Side-chain preferences of an antibody Fv modelled against ribonuclease VapC

A surface that sets carboxylates beside aromatic and aliphatic side chains poses a double problem for a binder. Covering the nonpolar groups releases water favorably, but covering the acids removes hydration that is costly to lose. The site considered here, on the bacterial ribonuclease VapC, was of this kind, with aspartate-rich loops bordering helices that carried tyrosine, leucine and histidine.

The target sequence was: MPSILVDTGPLYAMADQDDDWHARVVGFLKRSQAELIVSIAVLPEAAYLLATHLGLEAEQKLIHSFVNGEMTLEHLTLQDLQRTLELLNRYAAARIGFVDAAVVATAERLRISRILTTDRRDFSLIRPRHCKAFELLP

The starting antibody Fv was: VH: QVQLVQSGAEVKKPGASVKVSCKASGYTSTFLSANWMRQAPGQGLEWMGWINDQLNLITYADKFQGRVTFTLDTSISTAYMELSRLRSDDTAVYYCARSRGPLRGLPYWGQGTLVTVSS VL: DVVMTQSPLSLPVTLGQPASISCRSSQSLIFYRGKNFLHWYLQKPGQSPQLLIYLASNRASGVPDRFSGSGSGTDFTLKISRVEAEDVGVYYCMQTGFLRFTFGQGTKLEIK

Co-folded model of the target and the binder:
Amino acid sequence: MPSILVDTGPLYAMADQDDDWHARVVGFLKRSQAELIVSIAVLPEAAYLLATHLGLEAEQKLIHSFVNGEMTLEHLTLQDLQRTLELLNRYAAARIGFVDAAVVATAERLRISRILTTDRRDFSLIRPRHCKAFELLP
Amino acid sequence: QVQLVQSGAEVKKPGASVKVSCKASGYTSTFLSANWMRQAPGQGLEWMGWINDQLNLITYADKFQGRVTFTLDTSISTAYMELSRLRSDDTAVYYCARSRGPLRGLPYWGQGTLVTVSS
Amino acid sequence: DVVMTQSPLSLPVTLGQPASISCRSSQSLIFYRGKNFLHWYLQKPGQSPQLLIYLASNRASGVPDRFSGSGSGTDFTLKISRVEAEDVGVYYCMQTGFLRFTFGQGTKLEIK
Repeated sequence: MPSILVDTGPLYAMADQDDDWHARVVGFLKRSQAELIVSIAVLPEAAYLLATHLGLEAEQKLIHSFVNGEMTLEHLTLQDLQRTLELLNRYAAARIGFVDAAVVATAERLRISRILTTDRRDFSLIRPRHCKAFELLP
Repeated sequence: QVQLVQSGAEVKKPGASVKVSCKASGYTSTFLSANWMRQAPGQGLEWMGWINDQLNLITYADKFQGRVTFTLDTSISTAYMELSRLRSDDTAVYYCARSRGPLRGLPYWGQGTLVTVSS
Repeated sequence: DVVMTQSPLSLPVTLGQPASISCRSSQSLIFYRGKNFLHWYLQKPGQSPQLLIYLASNRASGVPDRFSGSGSGTDFTLKISRVEAEDVGVYYCMQTGFLRFTFGQGTKLEIK
């Protein structure tokens, strides 16, 4: 199964049953055998949202999922940052953010075409160089 | 559609306690968290705190710490707010509210429960 | 706690004219991906508050396009392009960027 890059939205949604995306994200993850890869750029965002809106235990559970190997943490390389800068310049009019660009750069380096996200707008606008378009999940 | 239905109005004497219920109804998901607000007559909204049963976490606003207790019975989709040692300035309409995740504010509110504290 | 300050507290307005309400936060509300964790509510007479605007500028479902929100960081504005009779009530801003959510004092909009 091809690996999946996981964005901030699903990391929050899987923890919060009140979130509009909860059922869809959890249902997808139960059916999927794919390796889940999370960029280090995403982790601070997810941790903030969990701590602020669900409390410290939710944040700790996120961290445990990496320590336990349930998800893979992927660091940013200098190559990723060079590509991130190109993407930010190319998509300046669309006002994509650093984290979106870093996720795309990581996806290009790892040759991943599948992104689990609840924010489909930004990822649908970006044209990656390793495939025709991202497959946006769930 | 999510609906939050609160218990009816109550009249209490100073020193008593009040327990307000907030039940989620309709065909919506399980009620696992609640925010509580109050509004004194002619005054603004004031956040009292929240409860999140998923993580067994509760936060009370400082003003209410030590006098308020939140509980949640997920088996009947009902949240409770109990305020003790009531004073006349606790006279207010009490509201419950539910989020739709961290990016949507509080879109779902109960109808409010008037609590009157008078001697 | 983060203090939310609204102005004006009373806003008489003529039907069909624009209205503007200011909300100021004692601390910046810019967090996750540059989003401002500031929301606007309308409480019509005898009703519960209803969400109008979330994250400073997004209209909630069913909210007319005459309502708009703007601002960033510590200064926020709710605008009504043409006030209608049904817009009467008290408007509140609320922040959710810091736990222990807080509201502004409210702005009472009345038709003069």

All structures and outcomes were computed, so statements about binding describe the quality of a predicted interface, untested by experiment. Antibody residues carry the prefix H: or L: for the heavy or light chain and are numbered sequentially along each chain, while unprefixed residues belong to the target. Each variant was made from, and compared with, the best design up to that point, called the template.

(1) The swap L:Tyr32→Ile replaced a CDR-L1 ring that lay against Thr8, Glu45, Tyr48 and Leu49. Computed binding went down sharply, and the variant could not be placed reliably on the target. Isoleucine is hydrophobic but shorter than tyrosine, with neither a flat face nor a hydroxyl, and it probably could not span this patch of mixed polarity.

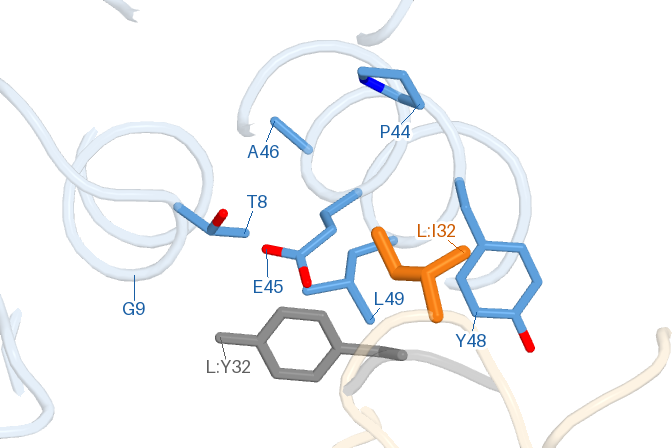
The L:Tyr32→Ile variant laid onto the template's pose, with the old side chain gray, the new one orange, and target residues including Thr8, Glu45, Tyr48 and Leu49 blue. In every panel, a dashed line is a polar contact in that particular model; the description keeps to bonds found in a majority of the models.

(2) In CDR-H1, H:Leu32→Gln put an amide in place of a leucine that rested on Gln17. The result was a fall in computed binding, with no dependable pose from which to read new contacts. Two glutamines can form a hydrogen bond, but here that possibility may not have repaid the cost of removing water from the amide.

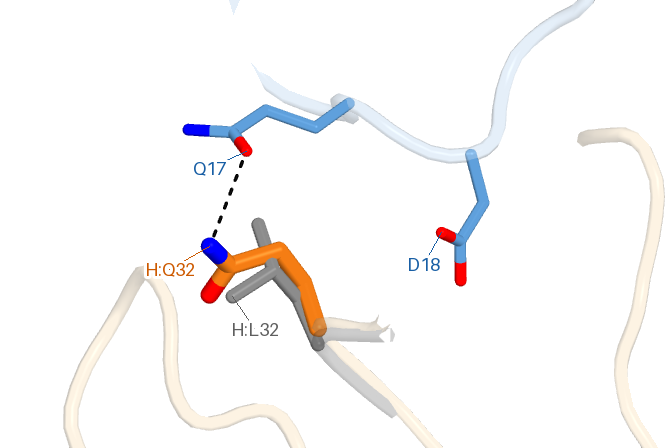
The H:Leu32→Gln swap beside target Gln17 and Asp18.

(3) L:Arg33→Asp reversed the charge of a CDR-L1 residue that formed salt bridges with Asp7, Glu45 and Asp100 and a hydrogen bond with Thr8. Computed binding dropped steeply. No well-defined complex emerged, and the likely cause was electrostatic: the clustered target acids lost their counter-ion and faced another carboxylate instead.

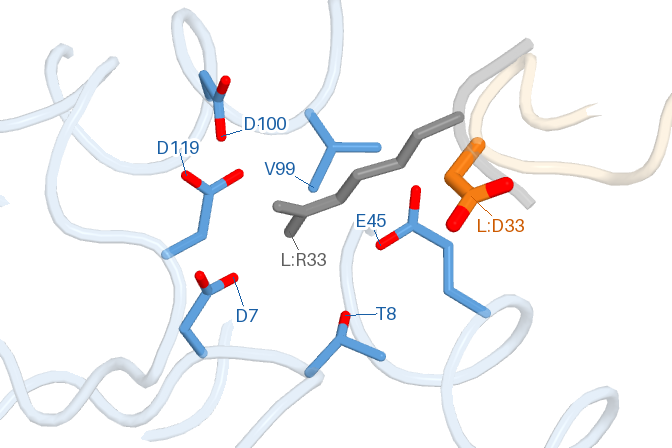
The L:Arg33→Asp variant superposed on the template's pose, near target Asp7, Thr8, Glu45 and Asp100.

(4) The CDR-H3 proline that sat against Tyr12, Leu49 and His53 was exchanged in H:Pro102→Ile. A large decrease in computed binding followed, and the antibody's placement became uncertain. Proline both restricts the backbone and offers a compact ring to aromatic neighbors, so isoleucine may have disturbed the loop's shape, its fit, or both.

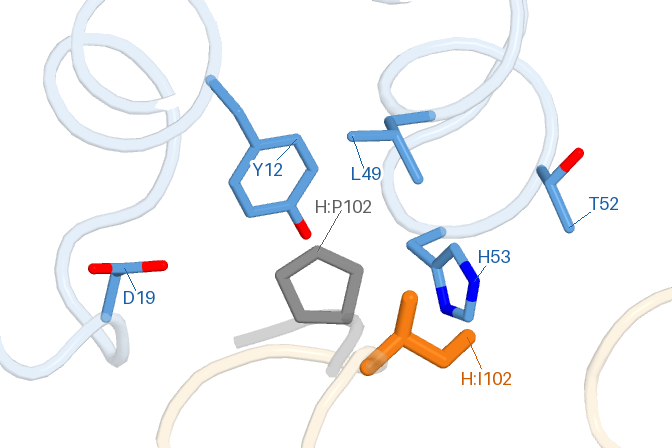
The H:Pro102→Ile variant laid onto the template's pose, with target Tyr12, Leu49 and His53.

(5) H:Leu55→Ile moved a methyl branch within a CDR-H2 side chain that touched Leu54, Ala58 and Lys61 on a target helix. Computed binding went down, and the new contacts could not be assigned with confidence. Because the two residues are isomers, shape was a more plausible cause than hydrophobicity. Branching next to the backbone may have made it harder to reach the helix.

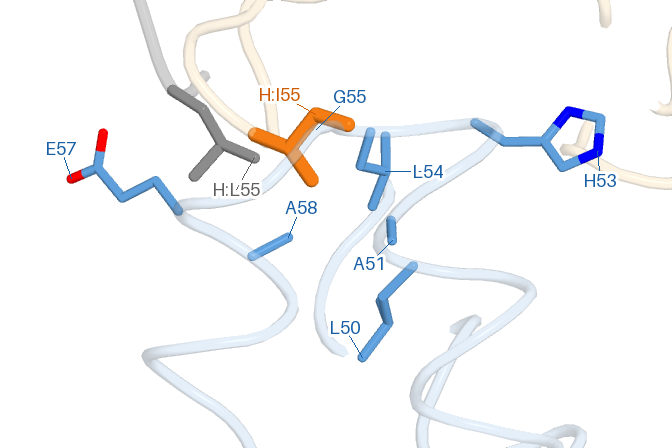
The H:Leu55→Ile variant overlaid on the template's pose, alongside target Leu54, Gly55, Glu57 and Ala58.

(6) H:Pro102→Leu placed a different aliphatic residue where proline met Tyr12, Leu49 and His53. This variant fell far below the template in computed binding and gave no trustworthy pose. As leucine and isoleucine fared alike, the position of the branch seemed to matter less here than the loss of the small, rigid ring.

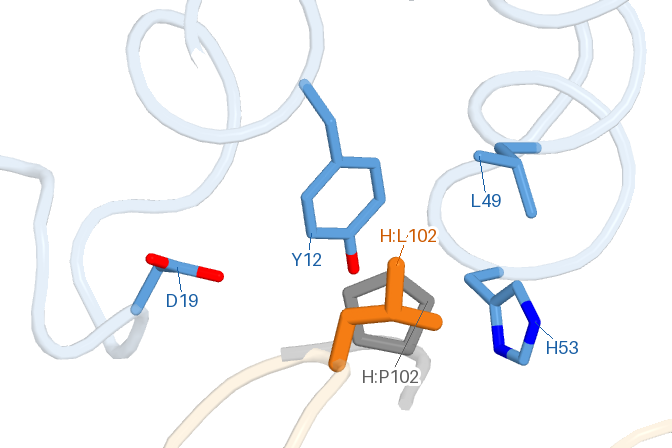
The H:Pro102→Leu swap among target Tyr12, Asp19, Leu49 and His53.

(7) Two swaps were combined, H:Arg100→His and L:Tyr32→Ala. The CDR-H3 arginine had formed a salt bridge with Asp20, and the tyrosine had contacted Thr8, Glu45, Tyr48 and Leu49. Computed binding went down by a wide margin, leaving the interface unresolved. Histidine is mostly uncharged at neutral pH and alanine has little surface to offer, so either swap could have been responsible, and their effects could not be separated.

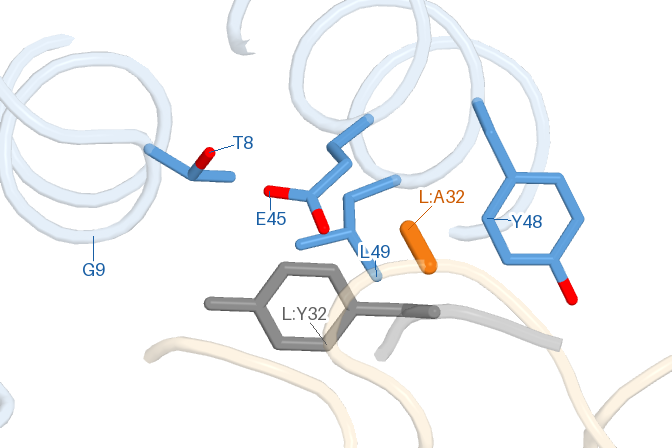
The L:Tyr32→Ala swap, with the variant laid onto the template's pose near target Thr8, Glu45, Tyr48 and Leu49.

(8) In CDR-L3, L:Gly97→Asp added a side chain to a residue whose backbone was hydrogen-bonded to Tyr48. The loss of computed binding was large, and no reliable arrangement of the complex was obtained. A carboxylate beside the tyrosine ring would probably have been poorly solvated, and it also brought negative charge toward an already acidic site.

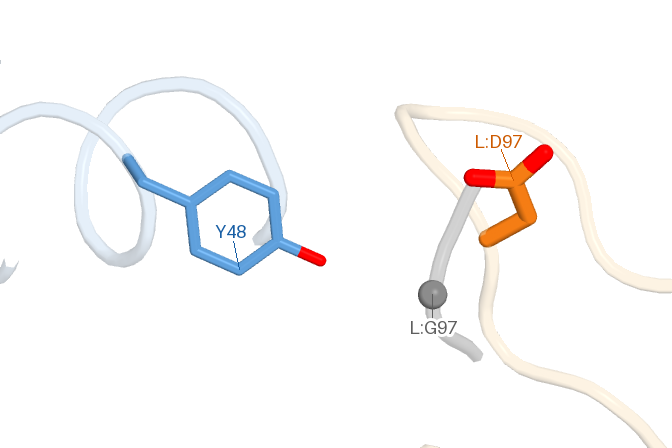
The L:Gly97→Asp variant superposed on the template's pose next to target Tyr48.

(9) L:Gly97→Leu gave a hydrocarbon side chain to the same position, where glycine had met Tyr48 through its backbone alone. Computed binding went up, and this variant became the template. The leucine kept the backbone hydrogen bond and also lay against Tyr48, a nonpolar contact that plausibly accounted for the gain. Its surroundings shifted as well: L:Phe31 reached Glu45 and Leu49, and L:Leu99 met Thr52, while H:Pro102 lost contact with Leu49, and L:Phe37 with Tyr48 and His53.

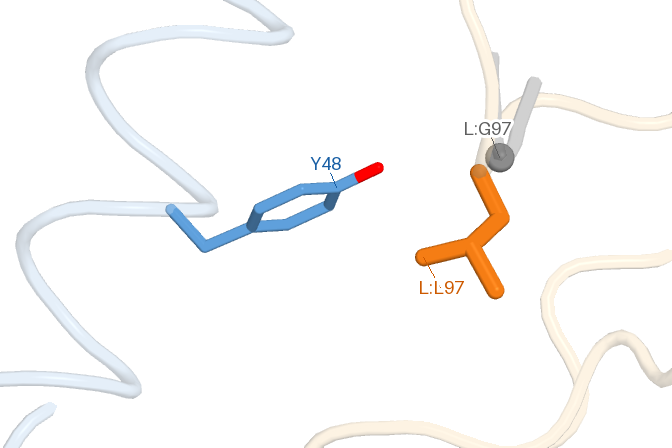
The L:Gly97→Leu swap next to target Tyr48.

(10) On the new template, L:Leu97→Ile altered the residue that engaged Tyr48 through both backbone and side chain. Computed binding declined sharply, and the predicted pose was too uncertain to interpret. Hydrophobicity alone was evidently insufficient. Isoleucine branches at the β-carbon, which may have crowded the backbone hydrogen bond that both glycine and leucine allowed.

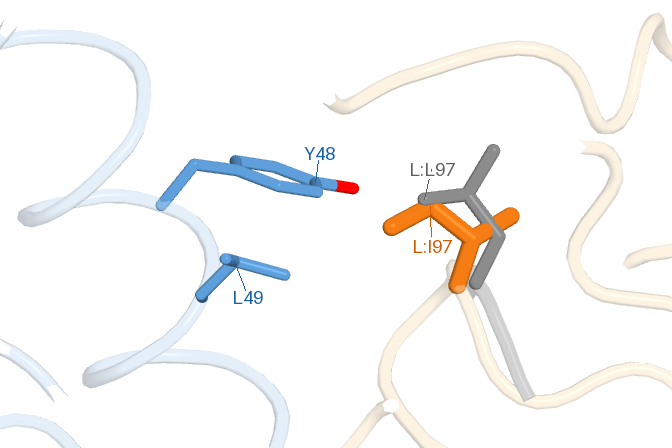
The L:Leu97→Ile swap with target Tyr48 and Leu49.

(11) L:Arg33→Glu replaced the arginine that bridged Asp7, Glu45 and Asp100, hydrogen-bonded to Thr8 and, in this template, also touched Val99. There was a steep fall in computed binding, without a settled pose. Glutamate reaches farther than aspartate, yet it too was strongly disfavored, which pointed to the sign of the charge as the common problem.

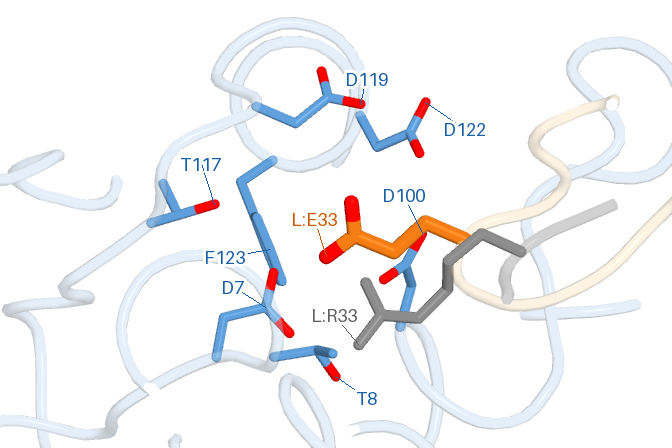
The L:Arg33→Glu swap near target Asp7, Thr8, Asp100 and Asp119.

(12) H:Pro102→Leu was made again, now on the template carrying L:Leu97, in which the proline touched Tyr12 and His53 but no longer Leu49. Computed binding again went far down, and the leucine's contacts remained undetermined. The value of the proline therefore seemed to lie in its fit against the aromatic residues or its control of the loop, more than in any contact with Leu49.

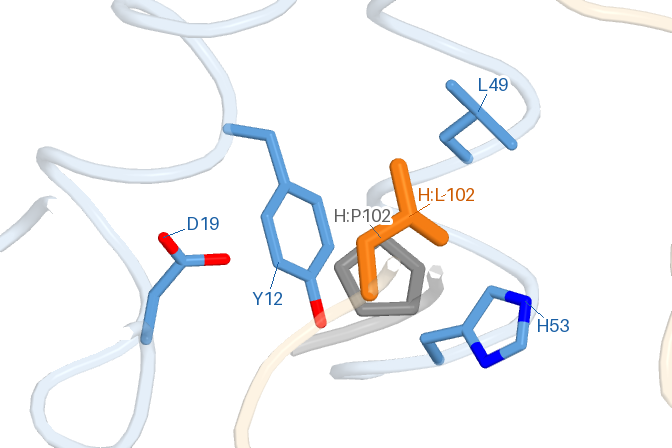
The H:Pro102→Leu swap shown with target Tyr12, Asp19, Leu49 and His53.

(13) This variant paired H:Arg98→Tyr with L:Tyr32→Glu. The arginine, in CDR-H3, had made a salt bridge with Asp18, while the light-chain tyrosine had covered Thr8, Glu45 and Leu49. Together the swaps lowered computed binding greatly and yielded no credible pose. One removed an ion pair and the other introduced an acid near Glu45. Both were plausible liabilities, although neither could be singled out.

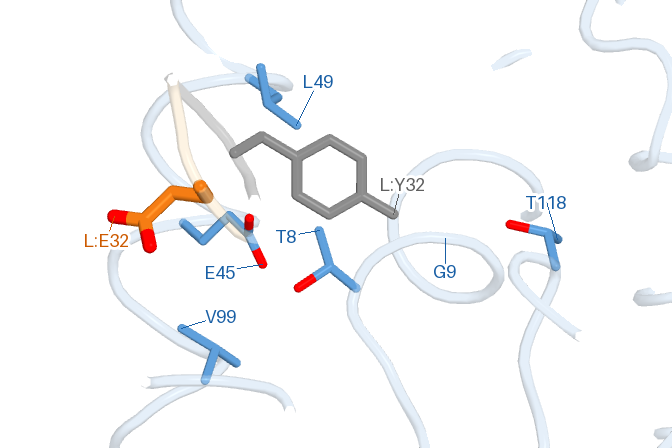
The L:Tyr32→Glu swap among target Thr8, Glu45, Leu49 and Val99.

(14) L:Tyr32→Gln substituted a neutral polar side chain for the ring adjoining Thr8, Glu45 and Leu49. Computed binding went down heavily, and the complex was again poorly defined. Since neither polar glutamine nor nonpolar isoleucine could stand in for tyrosine, the position appeared to need the breadth of an aromatic ring. Whether the hydroxyl itself mattered was not tested.

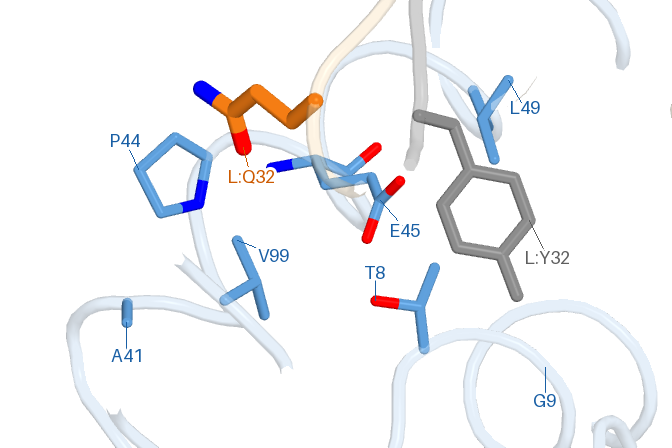
The L:Tyr32→Gln swap beside target Thr8, Pro44, Glu45 and Leu49.

(15) H:Leu55→Tyr and L:Arg33→Lys were introduced together. The leucine had touched Leu54 and Ala58, and the arginine had paired with Asp7, Glu45 and Asp100 while contacting Thr8 and Val99. Computed binding rose sharply, and both swaps passed into the template. H:Tyr55 retained Leu54 and Ala58 and extended to Ala15 and Glu57. L:Lys33 kept the salt bridges to Asp7 and Asp100 and lay against Asp119, but gave up Glu45, Thr8 and Val99. Elsewhere, H:Leu57 lost contact with Glu57, and L:Tyr32 with Glu45. The larger ring may have covered the helical surface more fully, and the compact ammonium group may have suited the aspartates, but neither swap was tested alone, so the gain belonged to the pair.

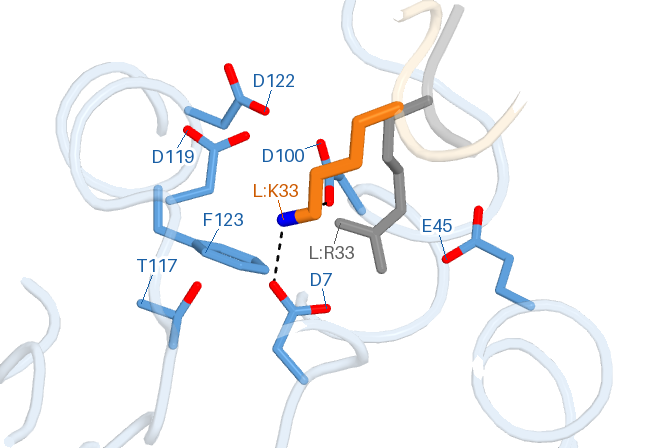
The L:Arg33→Lys swap among target Asp7, Glu45, Asp100 and Asp119.

(16) H:Phe31→Ser changed a CDR-H1 residue that had no persistent contact with the target. Computed binding went up, and the swap was retained. The serine formed a backbone hydrogen bond with Gln17, H:Ser29 gained a hydrogen bond and close contact with the same glutamine, and H:Asn52 bonded to the backbone of Leu54. In exchange, H:Leu32 left Gln17 and H:Ser33 lost its hydrogen bond to Asp18. Because the new residue acted through its backbone, the benefit probably came from removing a bulky ring and letting the loop settle differently.

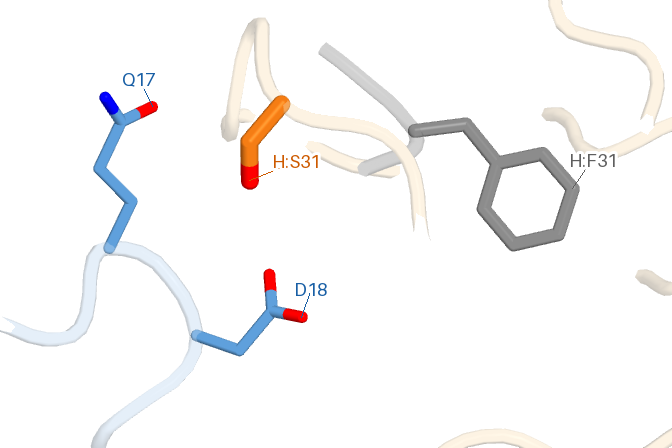
The H:Phe31→Ser swap, with the previous binder laid onto the new pose beside target Gln17 and Asp18.

The best design overall was variant 16, which carried L:Gly97→Leu, H:Leu55→Tyr, L:Arg33→Lys and H:Phe31→Ser. Its computed binding was far above that of the starting Fv, and its interface was predicted with confidence.

Its sequence was: VH: QVQLVQSGAEVKKPGASVKVSCKASGYTSTSLSANWMRQAPGQGLEWMGWINDQYNLITYADKFQGRVTFTLDTSISTAYMELSRLRSDDTAVYYCARSRGPLRGLPYWGQGTLVTVSS VL: DVVMTQSPLSLPVTLGQPASISCRSSQSLIFYKGKNFLHWYLQKPGQSPQLLIYLASNRASGVPDRFSGSGSGTDFTLKISRVEAEDVGVYYCMQTLFLRFTFGQGTKLEIK

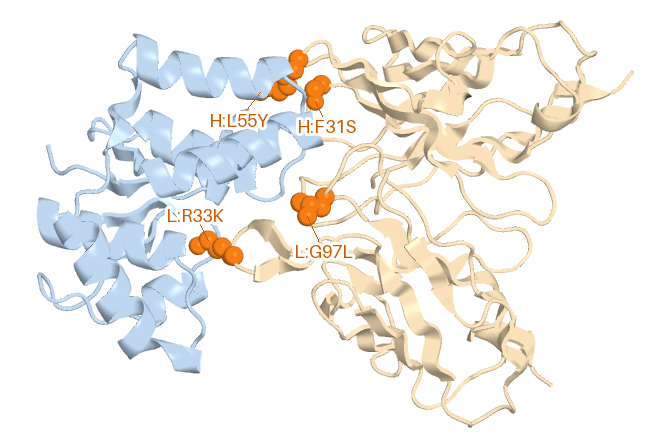
The whole final complex, with the target pale blue, the binder pale orange, and the side chains that differ from the start as orange spheres.

Taken together, the predictions favored positive charge opposite the target's acids. The clearest case was position L:33, facing Asp7 and Asp100, where lysine or arginine was accommodated and either acidic residue was very costly. In the final model H:Arg98 also paired with Asp18, H:Arg100 and H:Arg104 with Asp20, and L:Lys35 with Asp119, although none of these was varied alone.

Against the helices, the predictions favored side chains of particular shape: tyrosine at L:32 over Thr8 and Leu49, proline at H:102 against Tyr12 and His53, and leucine at L:97, whose backbone bond to Tyr48 persisted in the final model. Tyrosine at H:55, spanning Ala15, Leu54, Glu57 and Ala58, was favored in combination with L:Lys33. Near Gln17, a small residue at H:31 was preferred to phenylalanine, with CDR-H1 supplying hydrogen bonds. The changes to avoid, on this computed evidence, were acids at L:33 or L:97, smaller nonaromatic residues at L:32, bulky aliphatic replacements for H:Pro102, and the seemingly conservative exchange of leucine for isoleucine at H:55 or L:97.